# Designing a minibinder against a PilZ domain-containing protein

The target is a PilZ domain-containing protein from Nitrospirota, or possibly one domain of it. Its site combines hydrophobic strand residues with arginines and acidic groups.

Target sequence: MRHLHCPTCGTPFVRVTAQEGTMERLLNRVNVFPFRCQLCTARFHAFWTGSPNGTQAVDRRQYKRLPTSLRAQLLADNAVRTNNRVTDISMAGCTLEGATALPRGTFLELRITPVSDEEEIKVDTAMICSLRPDSTGVRFLEFHANEKQRLSRLVLSLLVGQSVHPNPYS

Starting minibinder, 84 residues: MEFRKGKGSYSRYLFFDPELGEFVDSAEPVRIRDRKKALRLLEEEVQMLFEKYDDFDPEFAPRKVRRNGKLEMVYEFRVFALEN

The predicted pose of the binder on its target:
């Protein structure tokens, strides 16, 4: 089976994403689609002959959220530090178990504890983007130094450990 | 993503207009050297957008832009608002 690979990092974990602007809508007519690498986060265009499923428009996320059970700490300059379970994660964000008093659009630091005794993964800037009675959605905006690479290794282990086969439409 | 040395950083966001099917620039680009100040200004703008929209798909990425005939490295904050 042939797999599309990210031209930047070589991984087959790529996902088709929504067209942005007039040029990408025109490229669709010649089977050139935008893709998002699930590990290095590069966005690229590639020719692909697999037809998009008509139902993929319902999923607006560029990144697949992977079930997990990790711990994370939320830190803000003037906010109370909290510790939450992470129920799913991707290179772009995560879901925290539990509600928060902080409003949507709040920027904060996030520190994610891998399953082992490894050092915390530091996200310098994350944003609260959704609030539910029992969960909080968070988007990662900026990583400390080499922390993006550390997160990508964690995400790769989840992709492989969950027997996810590369398929840009799923 | 890594911030580069010597760096004007400036806050800018785009939101997706579903009626146009395109991104529109919602703020005039400015050069802001202080990262904390840039993030604070972006936070204020994002919070105002959440008063109108339910969710965003944000992207924070470095770009080269032409300003006064000179290429500068800037950090662009791209978001698009989900409808309703």
């Amino acid at each position: 089976m042939r797999h599309l690979h990210c031209p930047t990092c070589g991984t087959p974990f790529v996902r088709v994403t929504a067209q942005e602007g007039t040029m990408e809508r025109l490229l669709n007519r010649v089977n050139v689609f935008p893709f998002r690498c699930q590990l290095c986060t590069a966005r690229f265009h590639a020719f692909w002959t697999g037809s998009p499923n008509g139902t993929q428009a319902v999923d607006r996320r560029q990144y697949k959220r992977l079930p997990t059970s990790l711990r994370a700490q939320l830190l803000a300059d003037n906010a109370v530090r909290t510790n939450n379970r992470v129920t799913d994660i991707s290179m772009a964000g995560c879901t925290l178990e539990g509600a928060t008093a902080l409003p949507r659009g709040t920027f904060l630091e996030l520190r994610i504890t891998p399953v082992s005794d490894e050092e915390e993964i530091k996200v310098d800037t994350a944003m609260i983007c959704s609030l539910r009675p029992d969960s909080t959605g968070v988007r990662f905006l900026e990583f400390h130094a080499n922390e993006k690479q550390r997160l990508s290794r964690l995400v790769l282990s989840l992709l492989v450990g969950q027997s996810v086969h590369p398929n840009p439409y799923s | 993503m890594e911030f580069r040395k010597g760096k004007g950083s400036y806050s800018r966001y785009l939101f997706f207009d579903p009626e146009l099917g395109e991104f529109v620039d919602s703020a005039e680009p400015v050069r802001i050297r202080d990262r904390k100040k840039a993030l604070r200004l972006l936070e204020e703008e994002v919070q105002m957008l959440f008063e109108k929209y339910d969710d965003f798909d944000p992207e924070f990425a470095p770009r080269k832009v032409r300003r006064n005939g000179k290429l500068e490295m800037v950090y662009e904050f791209r978001v698009f608002a989900l409808e309703n």

In the starting complex, binder helix 1 lies against target F107, M127 and C129, while binder strand 4 meets target R139 and L141. Every structure and binding outcome here comes from computation, not experiment.

## Design 1: F60->R and R78->E

The replacements F60->R and R78->E are together predicted to impair binding. Originally, binder F60 in strand 4 rests on target L141, and R78 in strand 5 forms a salt bridge with target E20. The variant cannot be placed reliably, but either a charge beside leucine or a pair of facing carboxylates could be costly.

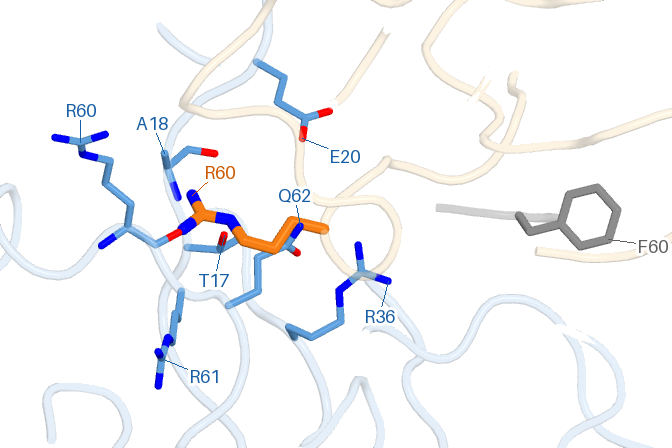
F60->R overlaid on the earlier pose, with the old side chain gray, the new one orange and target residues, including E20, R36 and R60, blue. Only one of the repeated predictions is pictured each time, with dashes for its possible hydrogen bonds; the text goes by what most predictions agree on, which may be fewer bonds.

## Design 2: F50->E and D55->Y

With F50->E and D55->Y, predicted affinity is lower than at the start. Binder F50 in helix 1 contacts target R104, G105, M127 and C129, while loop residue D55 pairs with target R139. The new arrangement is uncertain; losing the aromatic packing, the salt bridge or both may be responsible.

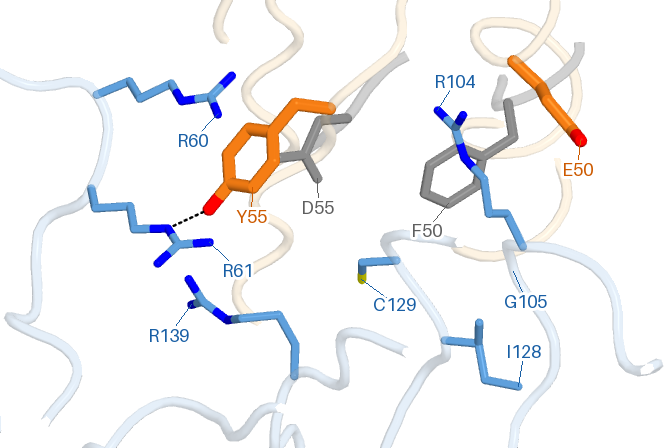
F50->E and D55->Y, with target R104, G105, C129 and R139.

## Design 3: L39->M

L39->M leaves predicted binding essentially unchanged. This helix 1 leucine touches target F107, and methionine keeps that contact while also reaching T125. Either hydrophobic side chain seems adequate, and leucine stays.

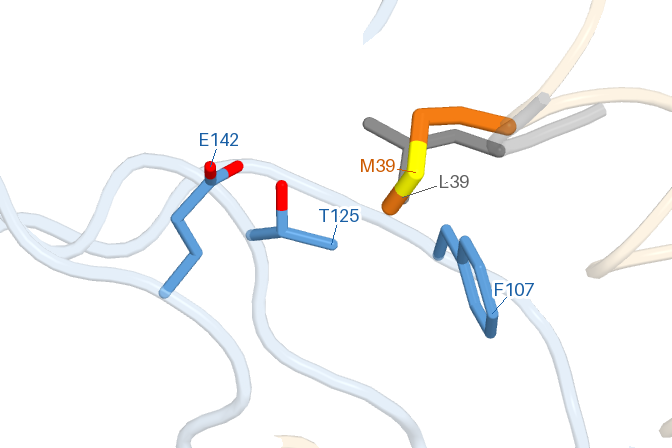
L39->M, with target F107, T125 and E142.

## Design 4: R35->Y and D57->Y

Combining R35->Y with D57->Y is computed to be strongly unfavorable. Binder R35 in helix 1 makes a hydrogen bond to target T125 and a salt bridge to E142, whereas D57 in strand 4 only grazes target R60, Q62 and R139. The tyrosines remove charges that complement these surroundings, though without a dependable model neither can be singled out.

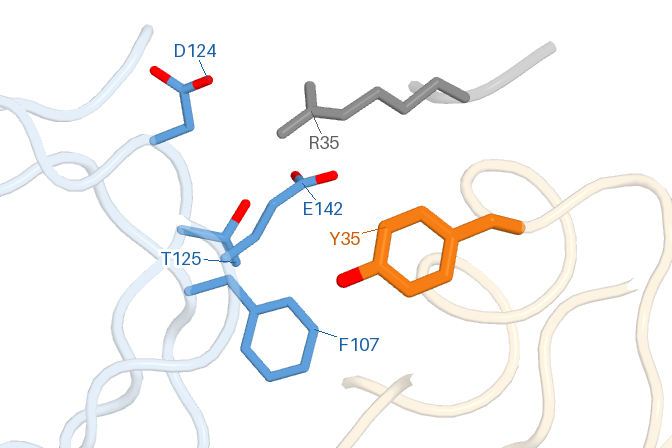
R35->Y overlaid on the earlier pose, with target F107, D124, T125 and E142.

## Design 5: F56->Y

F56->Y scores below the starting design. This binder loop residue hydrogen-bonds to target R139 through its backbone, which tyrosine could equally do. No reliable pose emerges, and the contacts do not explain the cost of the added hydroxyl.

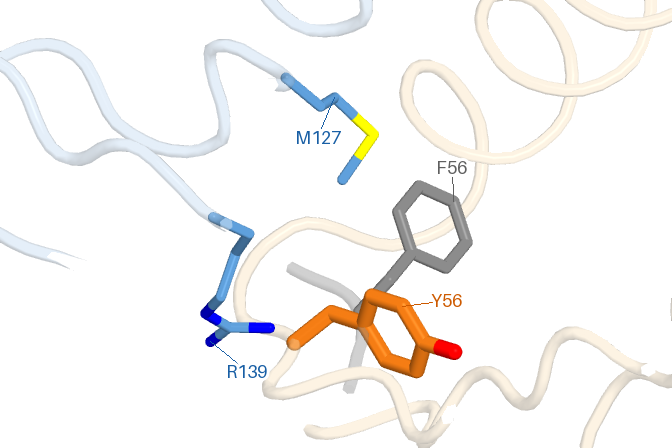
F56->Y overlaid on the earlier pose, with target M127 and R139.

## Design 6: F23->Y and E43->I

With F23->Y and E43->I, the modelled interface deteriorates sharply. Binder F23 in strand 2 lies against target E20. E43 in helix 1 contacts target T106 and F107 and hydrogen-bonds to the F107 backbone. Isoleucine's side chain cannot make that bond, but the second replacement and an uncertain pose leave the cause open.

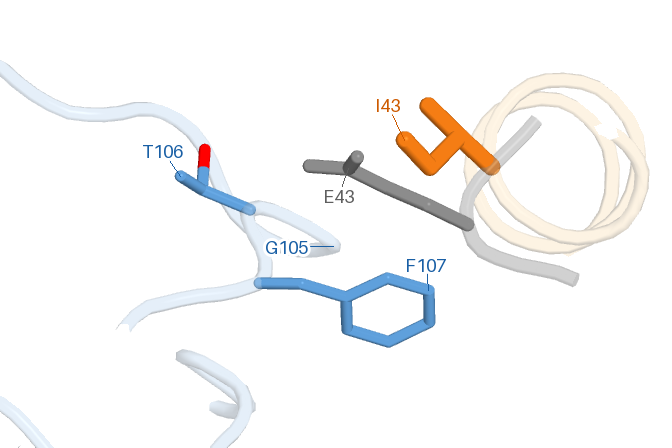
E43->I, with target G105, T106 and F107.

## Design 7: E43->K

On its own, E43->K is predicted to impair binding. Glutamate can accept a hydrogen bond from the backbone of target F107, whereas lysine's ammonium group can only donate. That mismatch or the reversed charge may matter, although the variant's placement is unresolved.

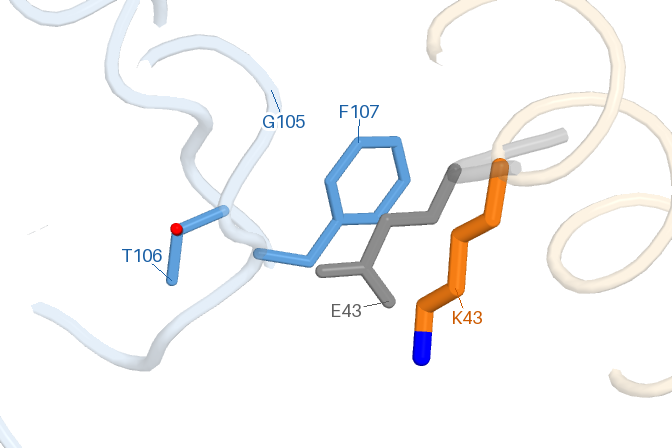
E43->K, with target G105, T106 and F107.

## Design 8: E43->Q and P58->V

Together, E43->Q and P58->V are predicted to improve binding. Glutamine, neutral and about the size of glutamate, preserves both the packing and the hydrogen bond with target F107. In strand 4, proline contacts target M127, R139 and L141, while valine retains only L141. Binder G21, F23 and D54 also lose contacts.

These contacts do not explain the gain. Valine's preference for strands could help, as could removing the charge at position 43, but neither is tested alone. Both are carried forward in the best design so far.

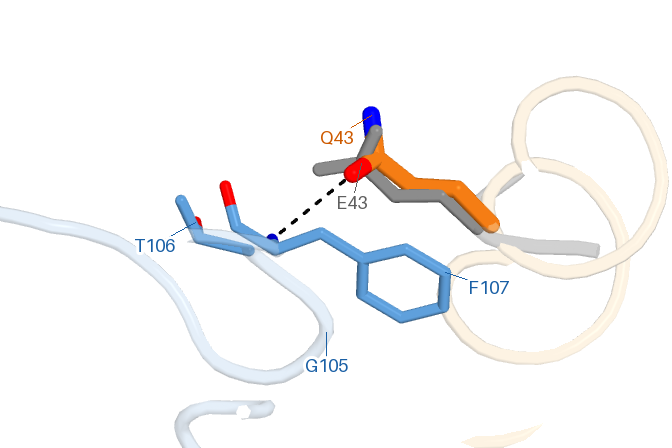
E43->Q, with target G105, T106 and F107.

## Design 9: K7->S

K7->S scores about level with the best design so far. Neither residue at this binder loop position makes lasting contact with the target, which probably explains the tolerance. Lysine is retained.

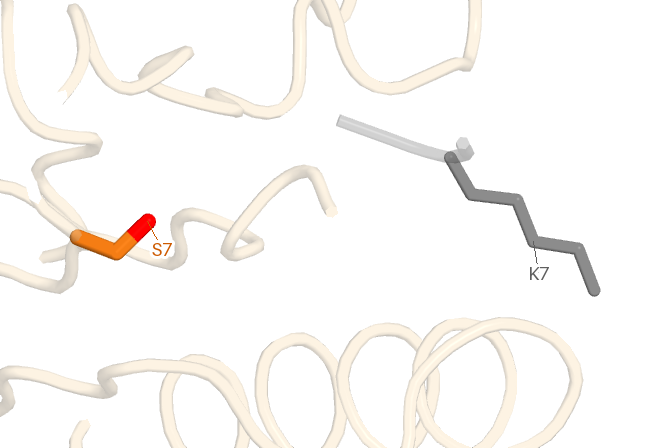
K7->S, with the old binder overlaid on the new pose and no target residue near enough to draw.

## Design 10: Y13->R

After Y13->R, predicted affinity is much higher. The tyrosine in binder strand 1 has no stable target contact. Arginine lies against target A18 and E20, forms a salt bridge with E20 and shares a backbone hydrogen bond with Q19. The binder shifts, with its Y10 packing against target Q19 and its S11 pairing with the Q19 backbone.

Engaging this target loop appears to outweigh several costs. Binder R13 approaches the like charges of target R36 and R43, and binder R12 nears target R25. Hydrogen bonds from binder R35, Q43 and F56 to target T125, F107 and R139, respectively, disappear. Y13->R joins the best design so far.

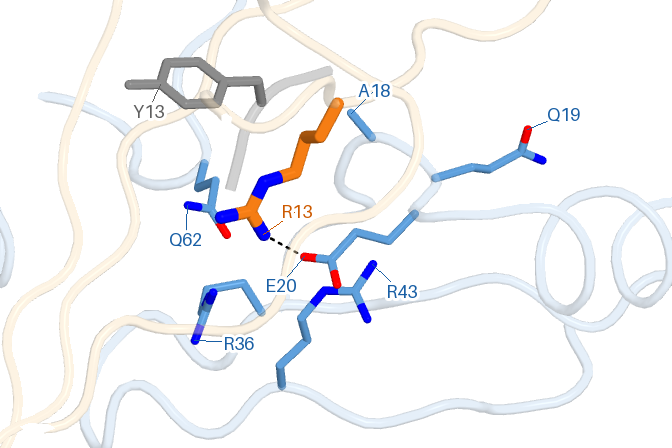
Y13->R, with the old binder overlaid on the new pose, beside target A18, Q19, E20, R36 and R43.

## Design 11: F3->L

F3->L is computed to be roughly neutral. The loop phenylalanine only brushes target R60, so leucine's lack of contact probably sacrifices little. Binder Q43 switches its hydrogen bond from the backbone of target G105 to that of F107. The replacement is not kept.

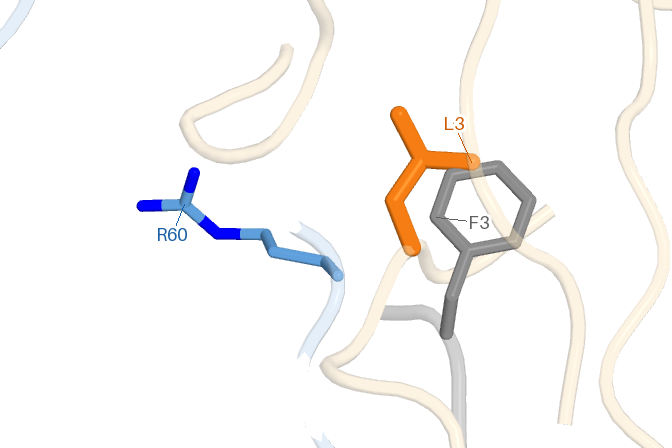
F3->L, with target R60.

## Design 12: F80->A

Predicted affinity hardly changes with F80->A. Removing this strand 5 ring ends a marginal contact with target Q62. The binder shifts, and its Y10 trades target Q19 for G21 and R25, among other rearrangements. The ring seems dispensable, but with no gain from alanine, F80 stays.

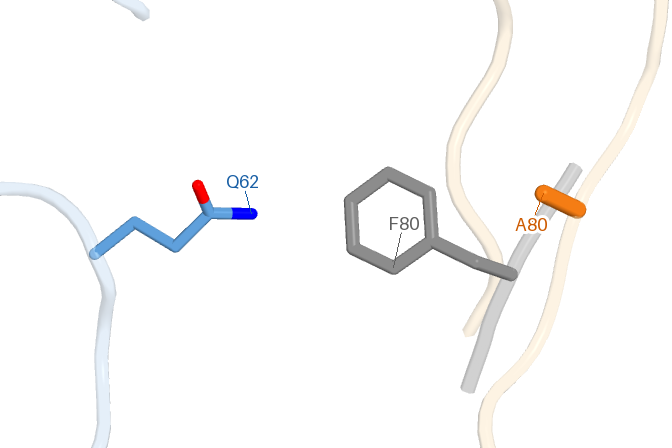
F80->A, with target Q62.

## Design 13: D34->S and Q43->K

The pair D34->S and Q43->K scores far below the best design so far. Binder loop position 34 has no persistent target contact before or after. K43 touches target G105 and F107 but lacks glutamine's hydrogen bond to the G105 backbone, and the binder adopts a different pose. Design 7 makes lysine the likelier cause, although serine could affect the binder's own structure.

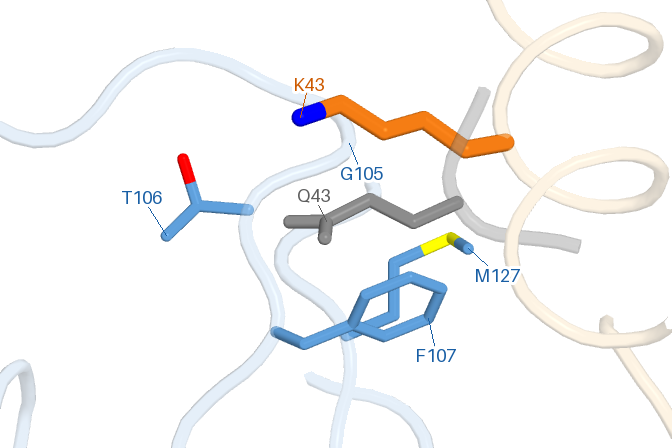
Q43->K, with target G105, T106, F107 and M127.

## Design 14: K5->N and F60->Q

K5->N with F60->Q is predicted to impair binding greatly. Binder F60 sits against target L141 and E142, which glutamine scarcely reaches. Loop residue K5 skims target Q56, A57, V58 and R60, while asparagine holds no contact. The binder also shifts, and its Y10 and S11 lose their interactions with target Q19. Lost aromatic packing would fit design 1 as well, but neither design isolates position 60.

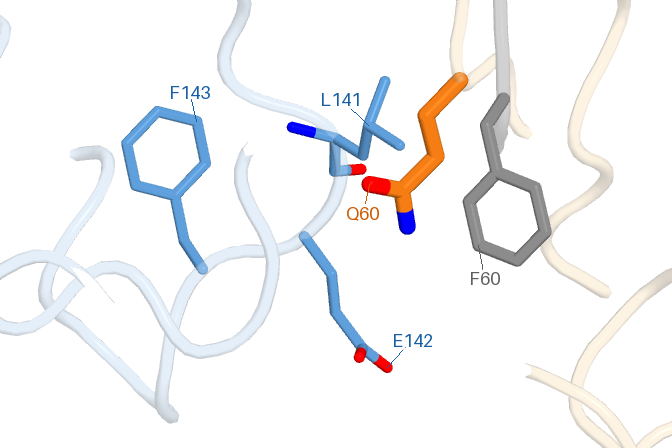
F60->Q, with target L141, E142 and F143.

## Design 15: E59->D

E59->D has little effect on predicted binding. The strand 4 glutamate forms a salt bridge with target R36 and a hydrogen bond with Q62. The shorter aspartate pairs with target R139 instead, apparently an even exchange. Glutamate is retained.

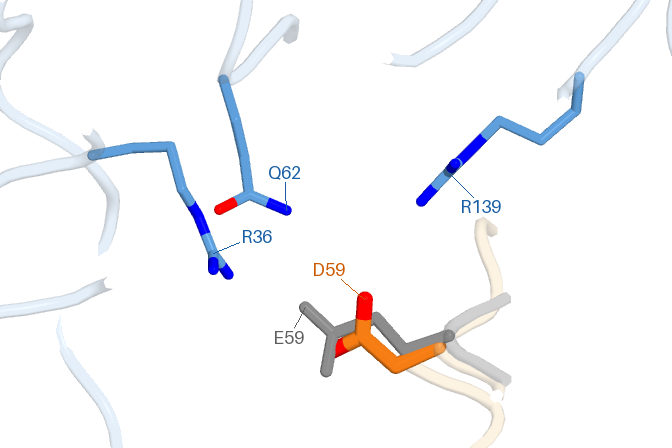
E59->D, with target R36, Q62 and R139.

## What the predictions favor

The overall best is design 10, which carries Y13->R, E43->Q and P58->V. Its interface is confidently modelled, and its predicted affinity is far above that of the start.

Final sequence: MEFRKGKGSYSRRLFFDPELGEFVDSAEPVRIRDRKKALRLLQEEVQMLFEKYDDFDVEFAPRKVRRNGKLEMVYEFRVFALEN

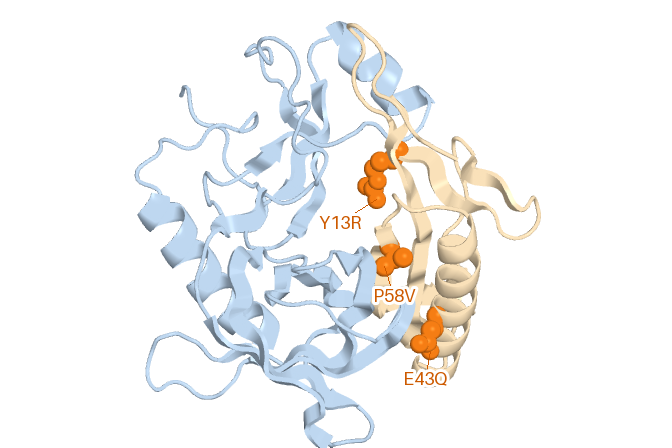
The final complex, with the target pale blue, the binder pale orange and side chains that differ from the start as orange spheres.

The predictions favor arginine at binder position 13, facing target E20, with backbone pairing to target Q19. This is the only gain traced to a single replacement. At position 43 they favor glutamine, able to hydrogen-bond to the target backbone, in combination with valine at 58.

Hydrophobic side chains carry much of the modelled interface. Binder L39, L42 and V46 cover target F107, with methionine tolerated at 39, while binder F50, V58 and F60 together cover target M127, C129 and L141. Complementary charges accompany this packing: binder R35 and R78 meet target E142 and E20, and acidic residues at 54, 55, 57 and 59 meet target arginines.

The predictions argue against lysine at 43 and tyrosine at 56. On evidence from paired replacements only, they also discourage isoleucine at 43, polar or charged substitutes for F50 and F60, and removing or reversing the charges at 35, 55, 57 and 78.